# Side-chain changes in a minibinder against an HTH merR-type domain-containing protein

The target was an HTH merR-type domain-containing protein.

Target sequence: MSRPSSHPDRPTLIPGPLAAQEAGVAPATIRKWVQLGRLRPAGRAGRAQLFRLEDVFAAERAARGAHRGPRRADG

Starting binder sequence: EENFENETIEDLKEFIEFKKRTLKKFEKMLEDLENDPSNSAYIEIMKKLVKAIIKAIKKFIKRLEEEVERREQ

Predicted complex (target, then binder):
Amino acid sequence: MSRPSSHPDRPTLIPGPLAAQEAGVAPATIRKWVQLGRLRPAGRAGRAQLFRLEDVFAAERAARGAHRGPRRADG
Amino acid sequence: EENFENETIEDLKEFIEFKKRTLKKFEKMLEDLENDPSNSAYIEIMKKLVKAIIKAIKKFIKRLEEEVERREQ
């Protein structure tokens, strides 16, 4: 079962349901983020889209900032 | 991406607390997987995936905490 060409520092890719659990949103919300271009798939396992955790974190931040709090323009 | 310009210090602190709660949920999930007596390939794959998620969340929390500390100094 060994594969000598494995790369242990590859980015971790997760399926949509785990991305939803990580972000605390419904699975449909992950699909909506993809449709809106807020989140891009980084890979595929069969028909399932896979995502980078870092991309999920970024989409998660953007969604919370855009929908939840007033923007501060003092940056 | 390192751009936190759209978040205030308070936004970042709130997000840190949210991610810490998320981290606890995945740590519990990993504990349950490690205590599962089966040796199925599925359990081993899930353990590896959950461990990677935990590592990524911890790294992300650290980056958020470093940014908060930077702004408060």

All structures and effects on binding described here were computed by a model that assessed predicted interfaces, and none was measured.

## Trial 1: E2P+E7F

E2P+E7F, both in the binder's N-terminal loop, was predicted to improve binding over the starting design. Binder E2 had no stable partner, whereas P2 lay against target R61. Binder E7 had formed a salt bridge with target R61, while F7 rested on target R64 and G65. Elsewhere, binder F18 gained contact with target G24, and binder N3 lost its backbone hydrogen bond to target R61.

Arginine has a hydrocarbon stem beneath its charged tip, so nonpolar rings may have suited this patch, although neither change was tested alone. The variant became the running best.

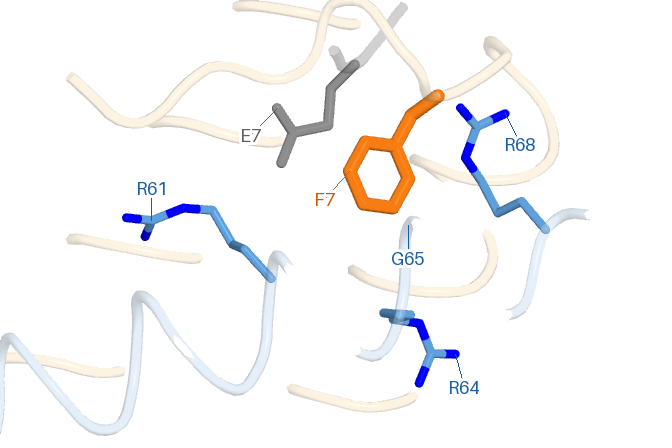
E7F is shown with target R61, R64, G65 and R68, with the old side chain in gray, the new one in orange and target residues in blue. Dashes in these pictures mark polar contacts in a single prediction; only those that persist from model to model count as bonds in the text.

## Trial 2: L49F+F60Y

The helix 2 changes L49F+F60Y were predicted to improve binding. Binder L49 had met target L18, and the larger F49 also reached target L13, I14 and P15. Binder Y60 kept the contact that F60 had made with target F57 and added a hydrogen bond to target R61. Binder P2, F18 and K19 lost their packing against target R61, G24 and E60, respectively.

Tyrosine offers a ring and a hydroxyl together, which plausibly suited an aromatic residue beside an arginine, but the gain could not be assigned to either change. Both were carried forward.

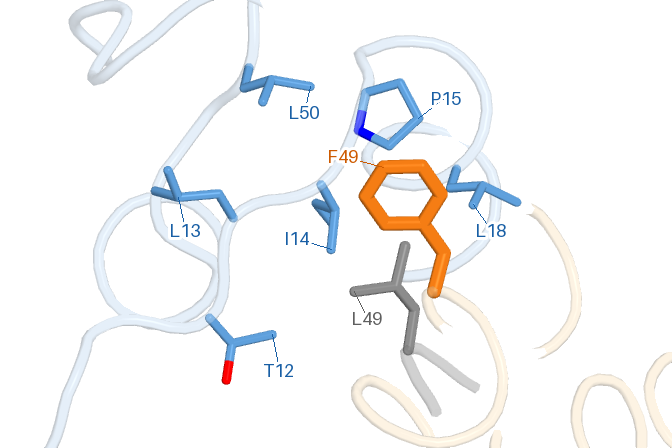
L49F is shown with target T12, L13, I14, P15, L18 and L50.

## Trial 3: P2K

P2K, in the N-terminal loop, was predicted to impair binding. Binder P2 had only grazed target R61, K2 found no lasting partner, and binder F7 lost its contact with target R64. Proline restricts the backbone and may have helped to position the loop, while a positive charge may have been unwelcome near the target's arginines. The running best kept P2.

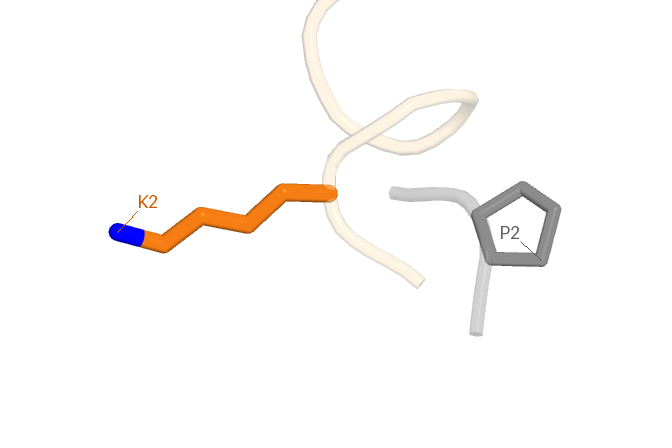
P2K is shown with the old binder laid onto the new pose and no target residue near enough to be drawn.

## Trial 4: T22A+F49L

Combining T22A in helix 1 with F49L in helix 2 impaired predicted binding. Binder T22 had sat against target E22, which A22 scarcely reached. Binder F49 had covered target L13, I14, P15 and L18, whereas L49 only brushed target T12, L13, P15 and L18. Binder F18 and A52 gained contacts with target G24 and T12, respectively. Both changes shortened a side chain at the interface, and this trial alone could not show which mattered. Neither was kept.

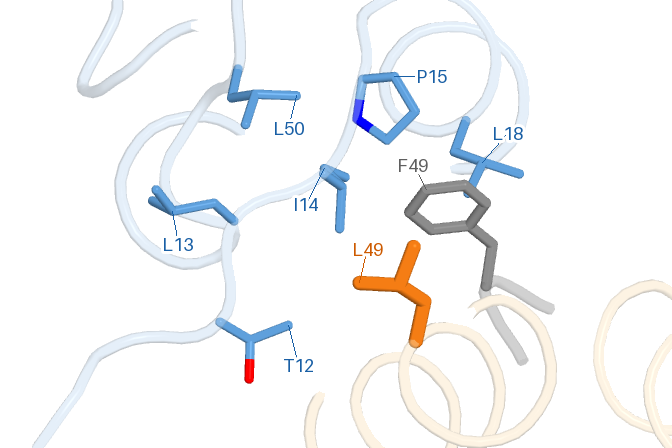
F49L is shown with target T12, L13, I14, P15, L18 and L50.

## Trial 5: F15M

In helix 1, F15M was predicted to improve binding. Binder F15 had lain against target E60 and R64, while M15 lay against target R61 and R64. Binder E14 also gained a salt bridge with target R64, and binder K19 came to rest on target F57. The slender, flexible methionine may have fitted along the arginines better than a rigid ring, letting its neighbours settle against the target. F15M joined the running best.

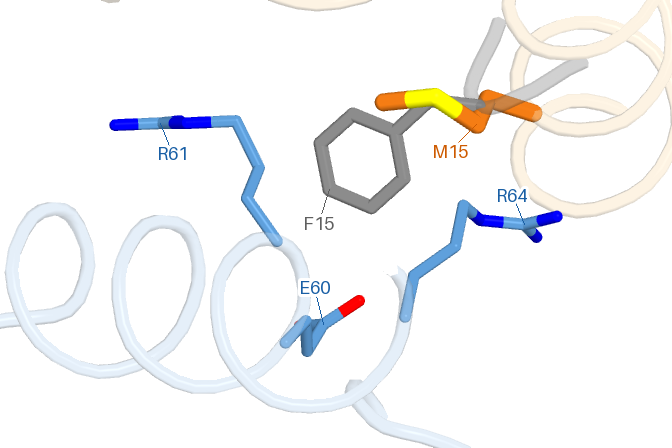
F15M is shown with target E60, R61 and R64.

## Trial 6: N6G

The loop change N6G left predicted binding about the same. Binder N6 had no regular contact with the target, while G6 made a backbone hydrogen bond to target R68, and binder N3 regained one to target R61. Such bonds compete with water and require a flexible loop to hold still, which may explain the lack of benefit. The change was not retained.

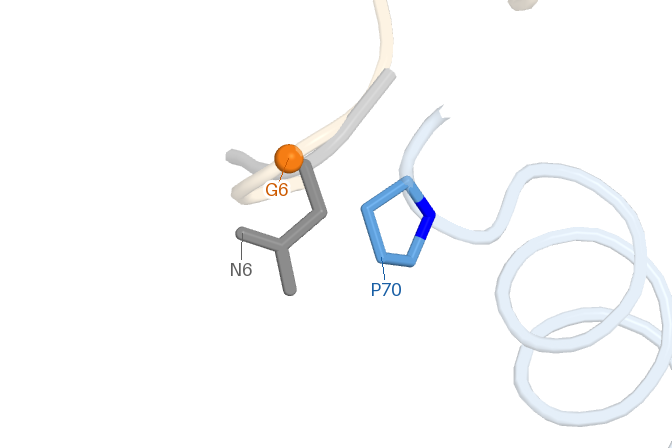
N6G is shown with target P70.

## Trial 7: F18M+F49I

F18M in helix 1, together with F49I in helix 2, was predicted to have little effect on binding. Binder F18 had rested on target A23, whereas M18 only skimmed target R64. Binder I49 kept the contacts of F49 with target I14 and P15 but not those with L13 and L18. Neither ring therefore appeared essential, and the running best stood.

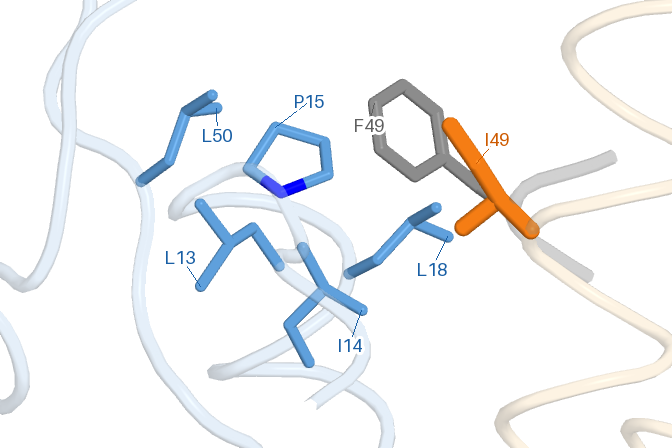
F49I is shown with target L13, I14, P15, L18 and L50.

## Trial 8: K19R

K19R, in helix 1, was predicted to impair binding severely. Binder K19 had formed salt bridges with target E22 and E60, donated a hydrogen bond to the backbone of target E22 and leaned on target F57. Binder R19 made all the same contacts, so these did not explain the result. One possibility is that the site suited lysine's compact amino group better than arginine's broad, flat guanidinium. The running best kept K19.

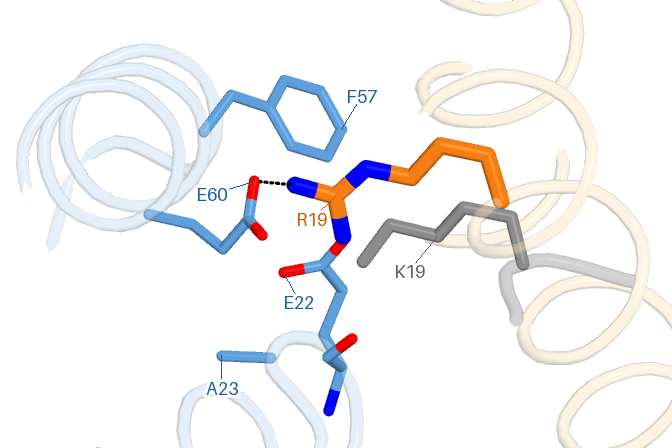
K19R is shown with target E22, A23, F57 and E60.

## Trial 9: K19Y+T22A

The helix 1 pair K19Y+T22A greatly impaired predicted binding. The variant could not be placed reliably on the target, so its contacts were unknown. Tyrosine lacks the charge with which binder K19 had bridged target E22 and E60, and alanine offers less surface than binder T22 had presented to target E22. Either loss could have contributed, and both changes were dropped.

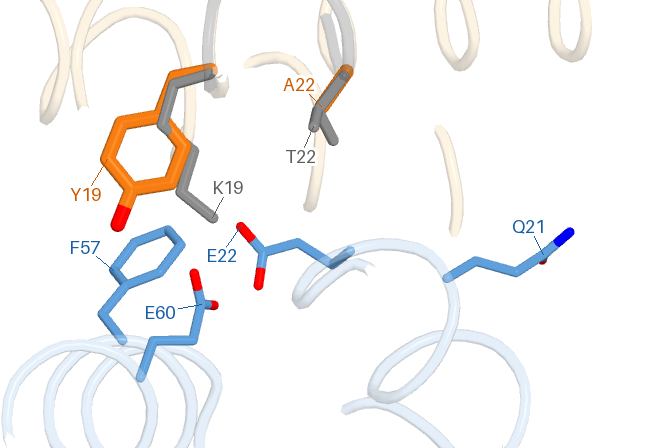
K19Y+T22A is shown laid onto the earlier design's pose, with target Q21, E22, F57 and E60.

## Trial 10: K19E

K19E, at the same helix 1 position, was predicted to impair binding by a large margin. Again, no trustworthy arrangement of the complex emerged. In the earlier pose, glutamate would have put a negative charge between target E22 and E60, probably turning the attraction supplied by binder K19 into repulsion. The running best was unchanged.

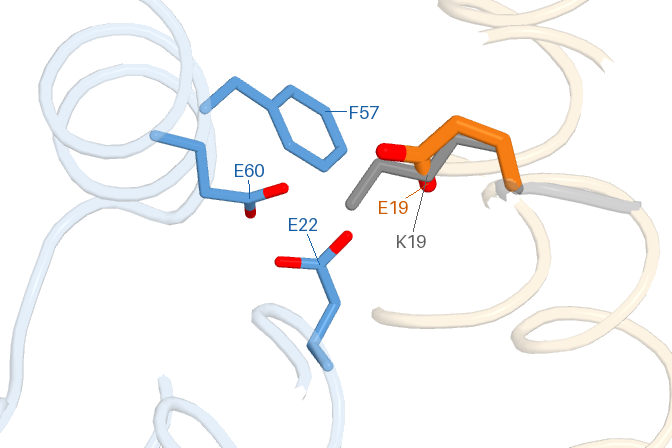
K19E is shown laid onto the earlier design's pose, with target E22, F57 and E60.

## Trial 11: F49L

On its own, F49L in helix 2 made no appreciable difference to predicted binding. Binder L49 kept contact with target L18 but gave up target L13, I14 and P15, while binder A52 settled against target T12. The wider reach of phenylalanine thus seemed dispensable. This pointed to F60Y as the likelier source of the gain in trial 2, and to T22A for the loss in trial 4, although both trials preceded F15M. The running best kept F49.

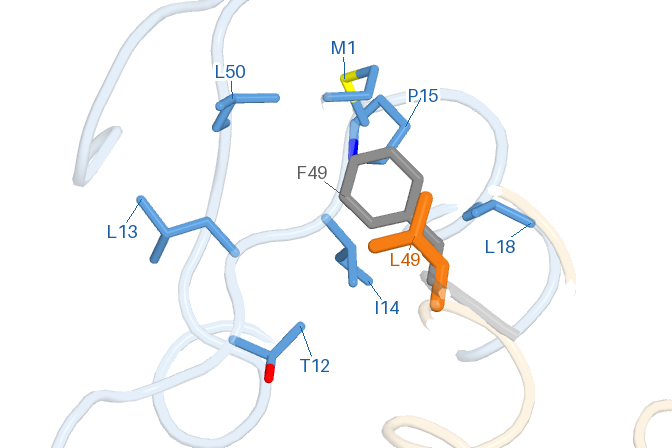
F49L is shown with target M1, T12, L13, I14, P15, L18 and L50.

## Trial 12: N6G+E31K

With N6G in the loop and E31K in helix 1, binding was predicted to stay much the same. Neither position engaged the target consistently, before or after. Binder N3 regained its backbone hydrogen bond to target R61, but the bond from binder G6 to target R68 seen in trial 6 did not recur, suggesting that it was marginal. Neither change was carried forward.

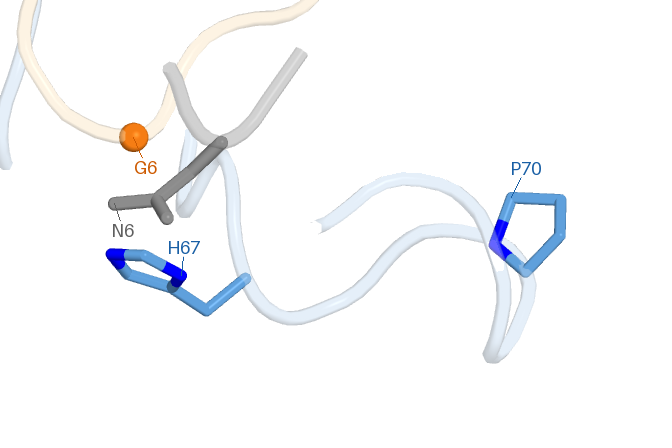
N6G is shown with target H67 and P70.

## Trial 13: M46L+K48T

M46L+K48T, in helix 2, was predicted neither to improve nor to impair binding. Binder L46 met target L18 as M46 had, consistent with an exchange of similar nonpolar side chains. Binder position 48 had no steady partner in either form, and binder A56 lost contact with target F57 at no evident cost. The pair was not adopted.

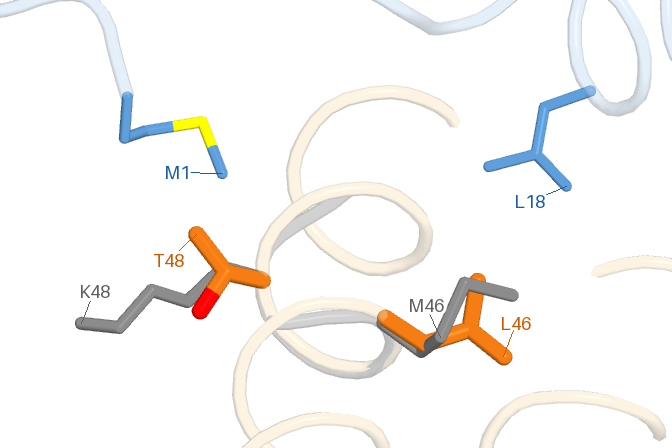
M46L+K48T is shown with target M1 and L18.

## Trial 14: M15Q+F26K

The helix 1 changes M15Q+F26K were predicted to impair binding. Binder Q15 hydrogen-bonded to target E60 in place of the packing of M15 against target R61 and R64. Binder F26 had lain over target Q21 and E22, whereas K26 hydrogen-bonded to the former and both touched and formed a salt bridge with the latter. Target E22 also lost its salt bridge with binder K19, and its packing with binder T22 gave way to a hydrogen bond. Binder N3 and F18 gained contacts with target R61 and G24, respectively, while binder A56 parted from target F57.

New polar bonds may not have repaid the loss of nonpolar packing, since polar groups must shed water to pair. The two effects were not separated, and neither change was kept.

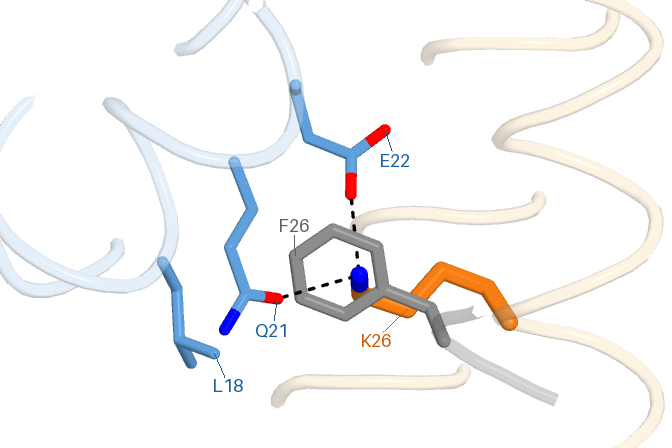
F26K is shown with target L18, Q21 and E22.

## Trial 15: N3G

N3G, in the N-terminal loop, left predicted binding essentially unchanged. Binder N3 and G3 each made only glancing contact with target R61, so the side chain probably contributed little. Binder R63 came close to the like-charged target R61 without an apparent penalty. The running best stood.

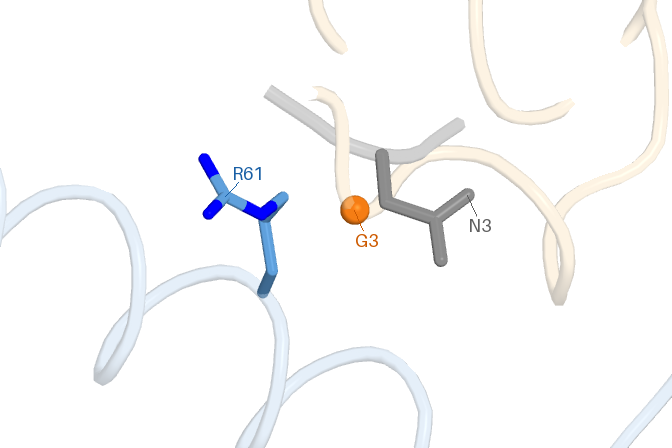
N3G is shown with target R61.

## Trial 16: A52S

For A52S in helix 2, predicted binding was about level with the running best. Both binder side chains only lightly touched target T12, and binder A56 lost contact with target F57. Position 52 seemed to accept a small residue with or without a hydroxyl. The change was not retained.

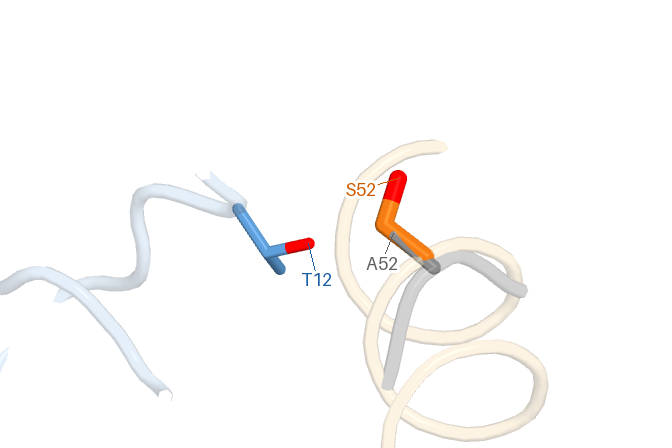
A52S is shown with target T12.

## Trial 17: M15W+K47I

M15W in helix 1, combined with K47I in helix 2, was predicted to impair binding sharply. Binder W15 reached target E60 as well as R61 and R64, the partners of M15. However, binder E14 lost its salt bridge with target R64, and binder F18 and F49 lost contact with target A23 and L13, respectively. Binder position 47 had no persistent target contact in either form. The bulky indole may have wedged the surfaces apart, in keeping with trial 5, although an effect of K47I could not be excluded. Both changes were dropped.

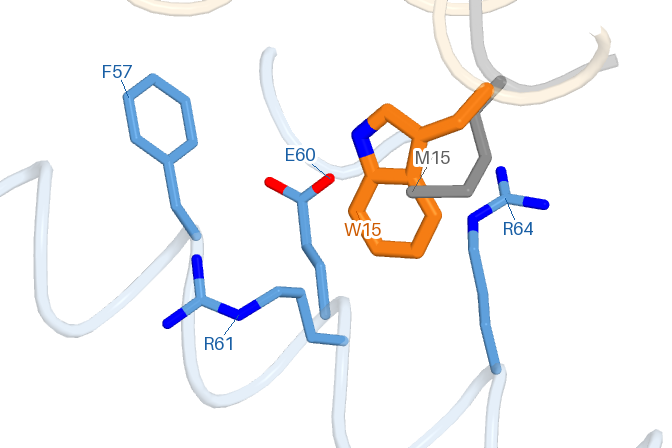
M15W is shown with target F57, E60, R61 and R64.

## Trial 18: N3E+F26D

N3E in the loop, paired with F26D in helix 1, had little net effect on predicted binding. Binder E3 formed a salt bridge with target R61, which N3 had only grazed. Binder D26 replaced the packing of F26 against target Q21 and E22 with a hydrogen bond to Q21, and lay near the like-charged E22. Binder F18, M29 and I53 gained contacts with target G24, L18 and E22, respectively. Binder K19 lost its salt bridge with target E22, and binder A56 parted from target L53 and F57. Gains and losses may have cancelled, and the pair was not adopted.

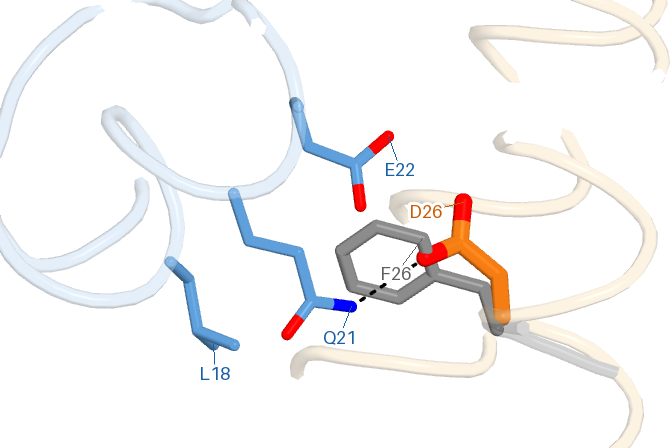
F26D is shown with target L18, Q21 and E22.

## The final design

The best design overall came from trial 5 and carried E2P+E7F+F15M+L49F+F60Y. It was predicted to bind far better than the starting design, and its interface was modelled with confidence.

Final binder sequence: EPNFENFTIEDLKEMIEFKKRTLKKFEKMLEDLENDPSNSAYIEIMKKFVKAIIKAIKKYIKRLEEEVERREQ

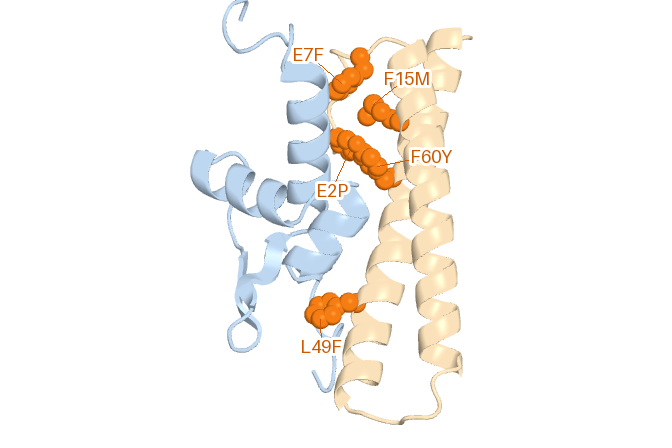
The final complex is shown with the target in pale blue, the binder in pale orange and the side chains that differ from the start as orange spheres.

## What the predictions favored

The clearest preference was for lysine at binder position 19, between target E22 and E60 and against target F57. Every variant that replaced it was predicted to bind far worse, even when arginine preserved the charge. At binder position 15, the predictions favored a slim, flexible, nonpolar side chain along target R61 and R64. Methionine surpassed phenylalanine, and variants with glutamine or tryptophan fared worse, though each carried a second change.

Proline was preferred to lysine at binder position 2. Evidence from paired changes also supported binder F7 against the target's arginines, binder Y60 against target F57 and R61, and binder T22 against target E22. Binder I53, A56 and I57 covered a nonpolar surface formed by target I14, L18, L53 and F57, but were never varied. Nearby, binder positions 46 and 49 tolerated the other hydrophobic residues tried.

Overall, the predictions favored a closely fitted lysine surrounded by nonpolar side chains of suitable size. They argued against replacing binder K19, crowding position 15 or, less certainly, trimming T22, and offered little reward for extra polar bonds from the binder's N-terminal loop.